Redesigning a minibinder against a glutaredoxin

Our target is a glutaredoxin from Pseudomonadota.

Target sequence: MSRSVLDQSCIHPSAVSSVGGGYQETLNEVQQALAENSIVVVGMAQNPFCRKARQQLQKSGHSFCDLSYGSYFSQWHRRLAIKLWSGWPSLPMVFVNGVLIGGANELQALASSGELDTLLSDKK

Starting binder sequence: DEEKEEALKEVERKMYKIYKKIDKAYAERDEDDEEAEKAFEKKMQKLFDKLDALEMLYYYIANN

Folding the sequences together gives this model.
């Protein structure tokens, strides 16, 4: 099932400020990281699943870009803006070759099946 | 606006209570016991799921 998103051209200018979570500079940072890195992890401090995802990648020897946006109430509106943008409801968000694969559990499954290595080997 | 602001404050109060539960779970964590670590992760998953839902509720209230 593909995700349906209302095209921006179908949003009247007066409604635009009520759509999405804002923080365009933060969203630009994430998108730039996706363009520049094979693996990007978007996360936060004080979240054991973000730590789990980082540790899995470190142990596998894969390079990754680690984007961390605060903890608890620190920067939480930026974390929300990223969730609204991606449609993924939680952190971490793991991207492989610019494609959102999910969070820590999805990364673990992809790594355990060998698919993570396959995806990274086929990108050249 | 007063009603909207009070609703937003109530959501933040609930989020703060979840943060306190997260701190308590970390204080009780036993990384060396495999079963305790699985229970910790399960508890944390539930707590972060609740936080994620509260964040969306906040957004909905703030924009309506």

Every structure and every effect on binding here is computed, judged from a prediction of the interface rather than measured.

We begin with Met44→Ile. This methionine, on the binder's second helix, rests against the target's Pro48 and Phe49. Predicted binding is far weaker, and no reliable pose emerges. Probably a long, flexible chain can settle against those rings where a short, branched one cannot. The starting design remains the running best.

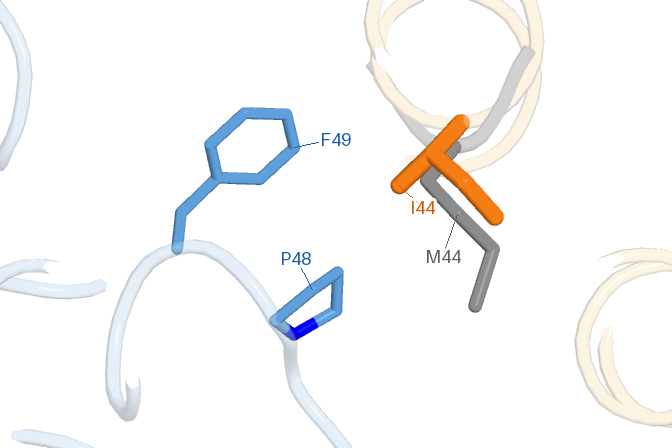
Binder Met44→Ile beside target Pro48 and Phe49, with the old side chain gray, the new one orange and the target's residues blue. Each close-up shows one of several predicted models, with close polar atoms joined by dashes; the text goes by what most predictions agree on, which may be fewer bonds.

Next is Tyr19→Asn, on the first helix. The tyrosine hydrogen-bonds to the backbone of target Tyr72 and lies against Tyr72 and Phe73. Predicted affinity drops sharply, leaving the binder's placement uncertain. Asparagine can form hydrogen bonds, but it is likely too short to reach that backbone.

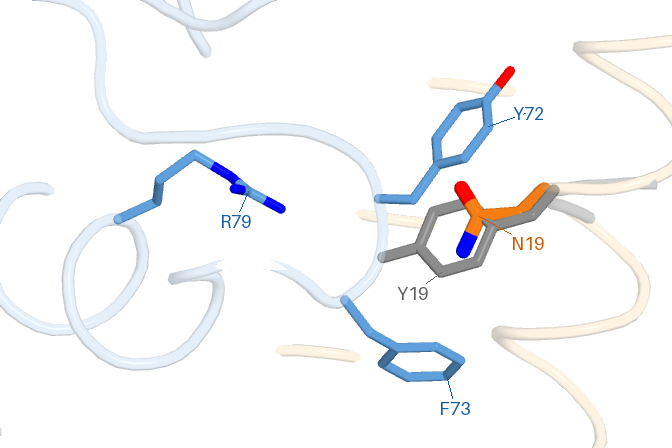
Binder Tyr19→Asn, laid onto the earlier pose, with target Tyr72, Phe73 and Arg79.

Now take Glu12→Gln, where the glutamate only grazes target Phe73. The change is predicted to be neutral, and we leave it behind. Glutamine sits more fully against Phe73, and binder Tyr58 and Tyr59 pick up target His77 and Leu80, but the salt bridge from binder Glu41 to target Lys52 goes. These shifts may simply cancel.

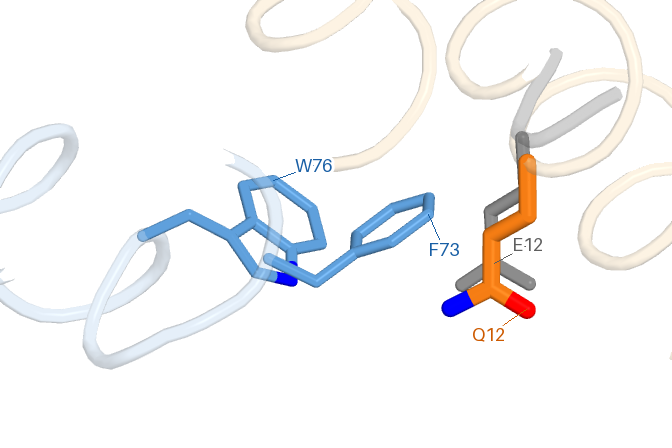
Binder Glu12→Gln with target Phe73 and Trp76.

With Tyr19→Trp, we return to the tyrosine that meets target Tyr72 and Phe73. This design ranks about the same, so the running best stands. Tryptophan leans on the target's Met44 and Tyr72 without the backbone hydrogen bond, and binder Ile22 loses Tyr72. The larger ring perhaps makes up in surface what it gives up in bonding.

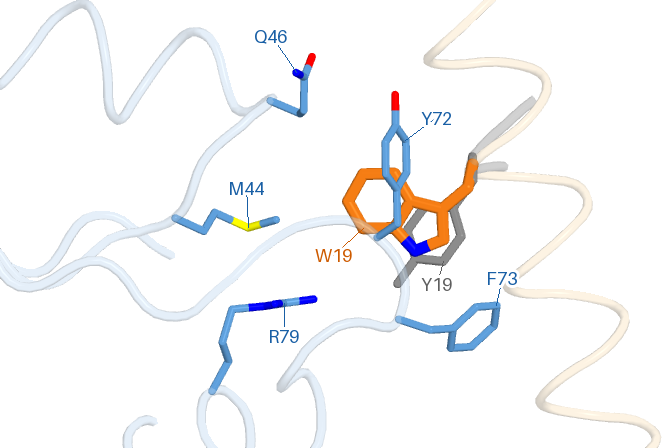
Binder Tyr19→Trp with target Met44, Gln46, Tyr72, Phe73 and Arg79.

What about Tyr19→Arg, replacing that same link to target Tyr72 and Phe73? Predicted affinity increases, and this becomes the running best. Arginine keeps both the backbone hydrogen bond and the packing on Tyr72. Binder Tyr26 and Phe48 now meet Tyr72 too, and Tyr26 bonds to the backbone of target Gln46, although some contacts with target Phe73 and Pro48 fall away. Taken together, the variants suggest that position 19 needs reach, and that a flexible hydrogen-bond donor lets its neighbours close around Tyr72.

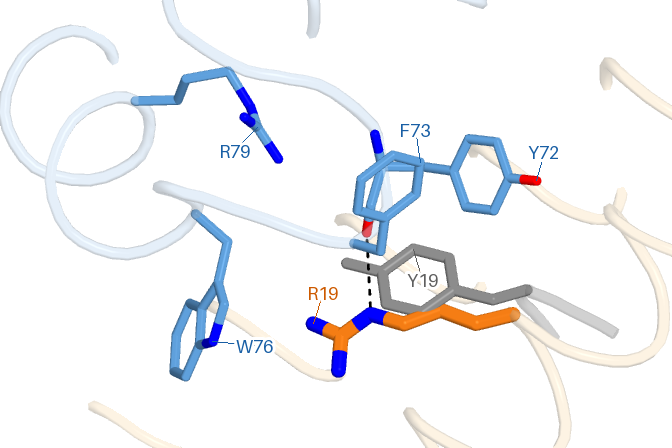
Binder Tyr19→Arg with target Tyr72, Phe73, Trp76 and Arg79.

On the second helix we have Phe48→Ile. The phenylalanine nestles among the target's Met44, Asn47, Pro48 and Tyr72. Predicted binding is weaker. Isoleucine keeps Tyr72 and finds target Phe49 but leaves the others, and binder Asp23 and Tyr26 let go of Tyr72. Despite new contacts elsewhere, the smaller side chain seems to fill this site less well.

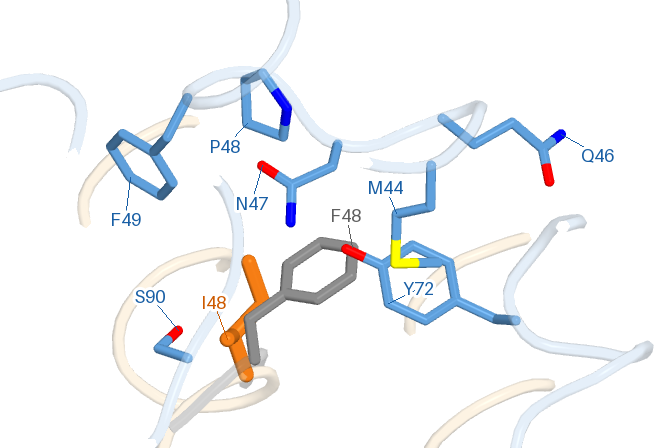
Binder Phe48→Ile with target Met44, Gln46, Asn47, Pro48, Phe49, Tyr72 and Ser90.

A helical turn away is Gln45→Leu, where the glutamine lies against target Phe49. The design ranks worse than the running best. Leucine still touches Phe49, and binder Tyr58 gains target His77, but the binder's Met44 loses Phe49. A greasier side chain sounds suitable beside an aromatic ring, yet here it may displace a useful neighbour.

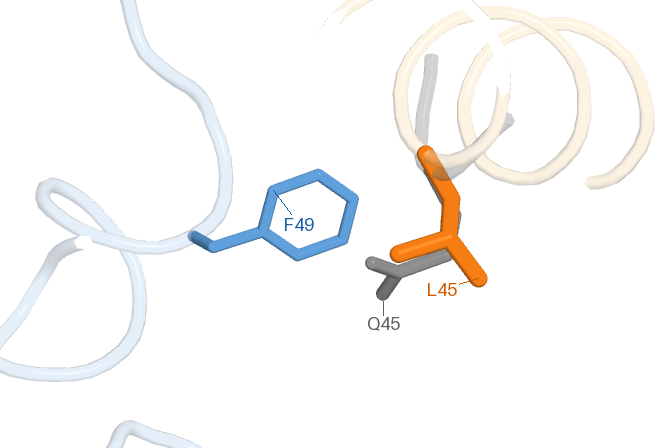
Binder Gln45→Leu with target Phe49.

The next design combines Ile22→Asn + Tyr26→Trp + Arg29→Met + Leu51→Val. Ile22 and Tyr26 both contact target Tyr72, and Tyr26 also packs and hydrogen-bonds at target Gln46. Arg29, in a loop, sits near the like charge of target Arg51, while Leu51 just brushes Tyr72. Predicted affinity is much lower, with no dependable pose. Disturbing the surroundings of Tyr72 is a plausible cause, but we cannot single out a change.

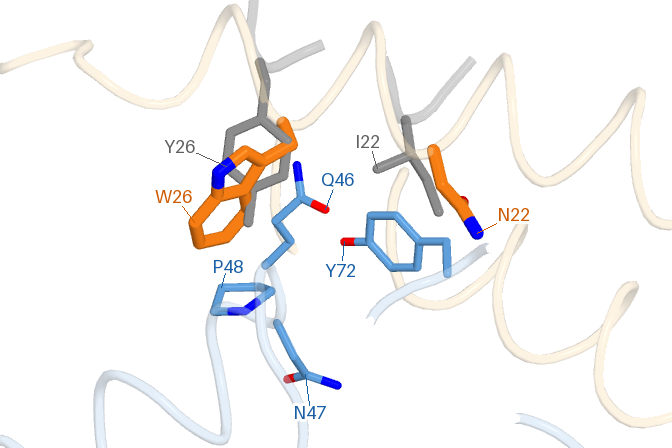
Binder Tyr26→Trp and Ile22→Asn with target Gln46, Asn47, Pro48 and Tyr72.

Consider Leu51→Met alone, at that leucine on the edge of target Tyr72. It is predicted to be strongly deleterious, and the binder has no convincing placement. So faint a contact doesn't explain this. The leucine may help hold the binder's own helices together.

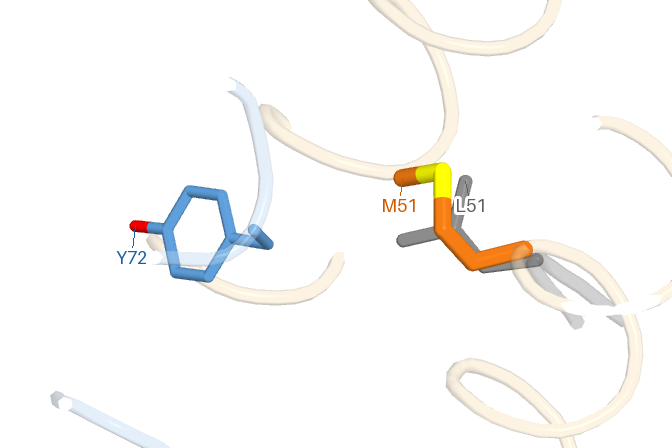
Binder Leu51→Met with target Tyr72.

Phe48→His puts a different ring among the target's Met44, Asn47, Pro48 and Tyr72. Predicted binding is much weaker. Histidine hydrogen-bonds to Asn47 and Tyr72 and packs against Tyr72 and target Phe49. But as with isoleucine, target Met44 and Pro48 are left behind, and binder Asp23 and Tyr26 lose Tyr72. Added hydrogen bonds apparently cannot replace the fit of a larger, nonpolar ring.

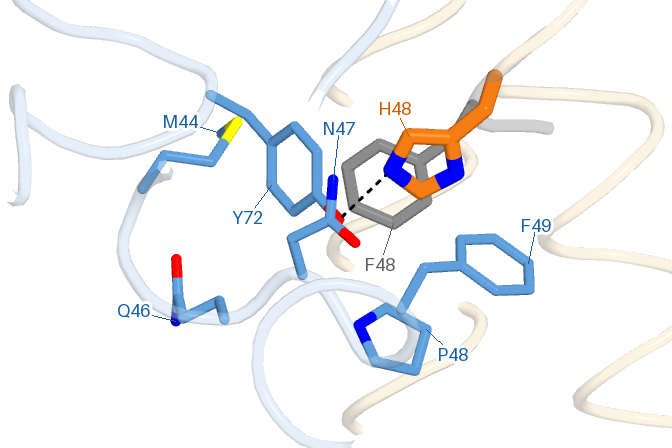
Binder Phe48→His with target Met44, Gln46, Asn47, Pro48, Phe49 and Tyr72.

Further along the helix comes Glu55→Met. The glutamate lies against target Trp76 and forms a salt bridge with target Lys83. The design ranks far worse and yields no trustworthy pose. Methionine could offer packing but cannot pair with lysine, so the missing charge is the likely cause.

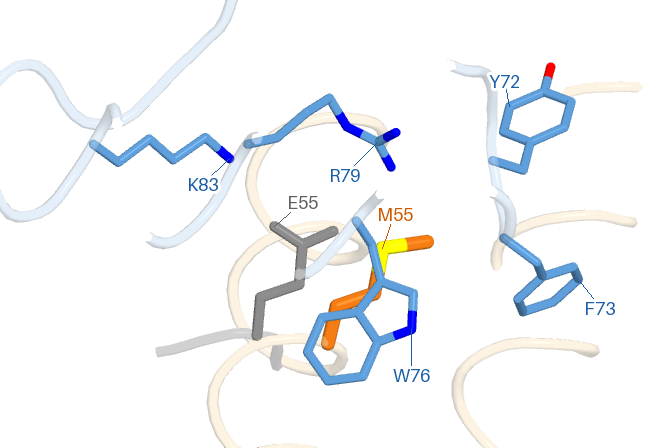
Binder Glu55→Met with target Tyr72, Phe73, Trp76, Arg79 and Lys83.

Now we try Tyr16→Phe + Asp30→Glu + Met56→Phe + Asn64→Gln. Of the old residues, only Met56 has steady contact with the target, at Leu80 and Leu84. Predicted affinity is higher, and the whole set goes into the new running best. Phe56 keeps both leucines and extends to target Lys83 and Pro89, while the other new residues make no lasting contact. A broad ring covering more nonpolar surface is a reasonable explanation, though no design tests it alone.

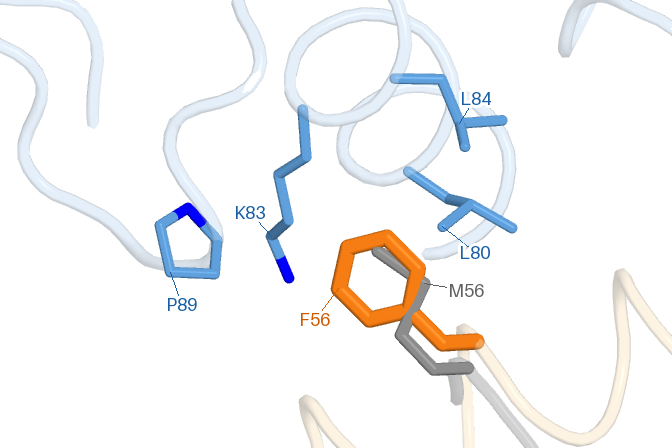
Binder Met56→Phe with target Leu80, Lys83, Leu84 and Pro89.

On that background comes Tyr26→Met + Glu41→Ile + Phe48→Ile + Leu51→Arg. Tyr26 holds target Gln46 and Tyr72, Glu41 pairs with target Lys52, Phe48 fills its site by target Met44, Asn47, Pro48 and Tyr72, and Leu51 skims Tyr72. Predicted affinity decreases steeply, and the pose is unresolved. Isoleucine at 48 was already unfavorable alone, so it may contribute, but the other changes could too.

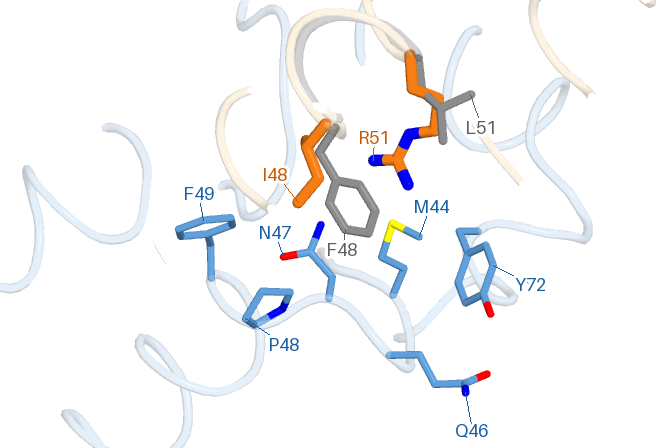
Binder Phe48→Ile and Leu51→Arg, laid onto the earlier pose, with target Met44, Gln46, Asn47, Pro48, Phe49 and Tyr72.

Near the end of the second helix is Tyr59→Ala. In the running best, this tyrosine hydrogen-bonds to the backbone of target Ser18 and Val19 and rests on target Leu80 and Leu84. Predicted binding is stronger, and we carry the alanine forward. It hardly reaches either leucine, so contacts alone don't account for the gain. Perhaps the bulky ring was awkward to accommodate, or alanine's preference for helices helps.

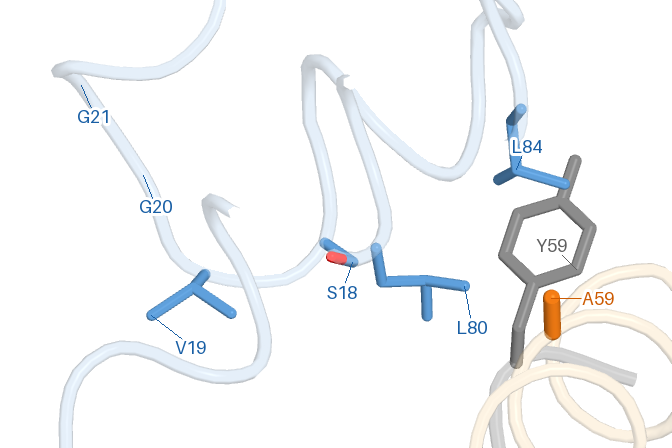
Binder Tyr59→Ala with target Ser18, Val19, Gly20, Gly21, Leu80 and Leu84.

Phe40→Tyr adds a hydroxyl to a second-helix residue that by now has no steady target contact. This is predicted to be highly deleterious. The tyrosine reaches target Pro48, and the first helix gains contacts with target Phe73 and Trp76. However, binder Tyr26 and Phe48 both lose Tyr72, and Tyr26 loses its bond to target Gln46. The binder seems to shift away from a more valuable arrangement.

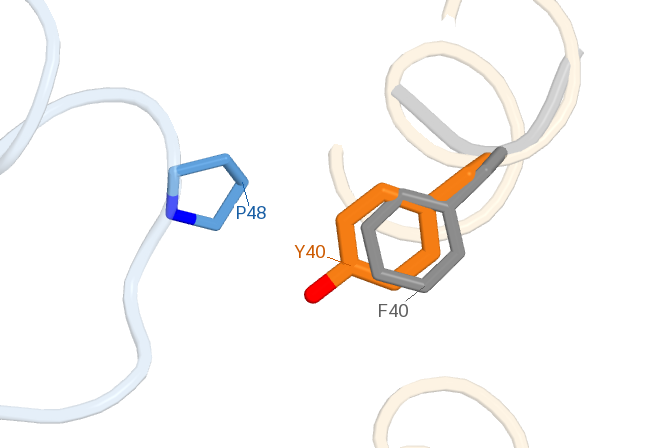
Binder Phe40→Tyr with target Pro48.

Then we have Glu12→Met + Met44→Asn + Phe48→Asn + Asp52→Tyr. Glu12 lightly touches target Trp76, and binder Met44 covers target Pro48 and Phe49. Phe48 meets the target's Met44, Asn47 and Tyr72, while Asp52 pairs with target Lys83 and contacts Ser90. The design ranks far worse, without a credible pose. Removing nonpolar packing and a salt bridge together probably costs too much, though we cannot divide the blame.

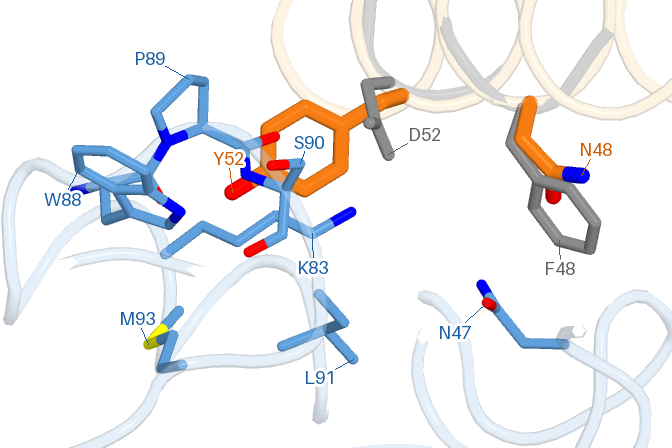
Binder Phe48→Asn and Asp52→Tyr, laid onto the earlier pose, with target Asn47, Lys83, Trp88, Pro89, Ser90, Leu91 and Met93.

The best design overall therefore carries Tyr16→Phe + Tyr19→Arg + Asp30→Glu + Met56→Phe + Tyr59→Ala + Asn64→Gln. It ranks far better than the start, and its interface is predicted with confidence.

Final binder sequence: DEEKEEALKEVERKMFKIRKKIDKAYAEREEDDEEAEKAFEKKMQKLFDKLDALEFLYAYIANQ

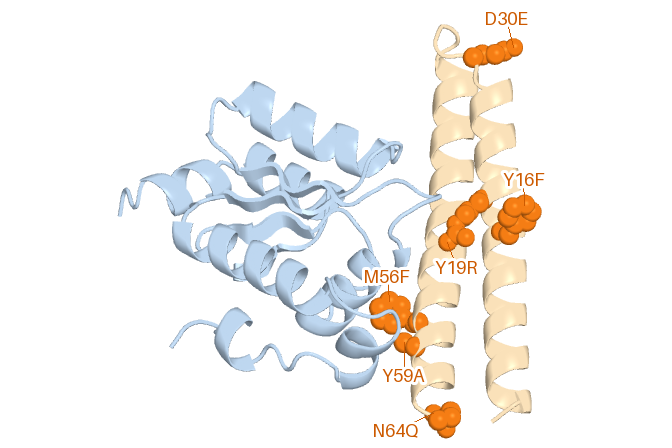
The final complex, with the target pale blue, the binder pale orange and side chains that differ from the start as orange spheres.

So what does this target want? The predictions favor a binder that surrounds its Tyr72. On the first helix, that means a long hydrogen-bond donor at 19, with arginine the best tried, alongside Ile22, Asp23 and a Tyr26 that also bonds to the backbone of target Gln46. From the second helix, they favor a large nonpolar ring at 48, with flexible Met44 and Gln45 against target Pro48 and Phe49.

Further along, the favored design offers the acidic Asp52 and Glu55 to target Lys83, and sets Met15, Glu55 and Tyr58 against target Trp76. It has a small residue at 59 and a phenylalanine at 56 over target Leu84 and Pro89, though that ring arrived with other changes.

The predictions argue against a short side chain at binder position 19, branched replacements at 44 or 45, a smaller or polar residue at 48, and losing the charge at 55. They also favor leaving Phe40 and Leu51 alone, although these scarcely touch the target. Above all, they caution against gaining new contacts at the price of the hold on Tyr72.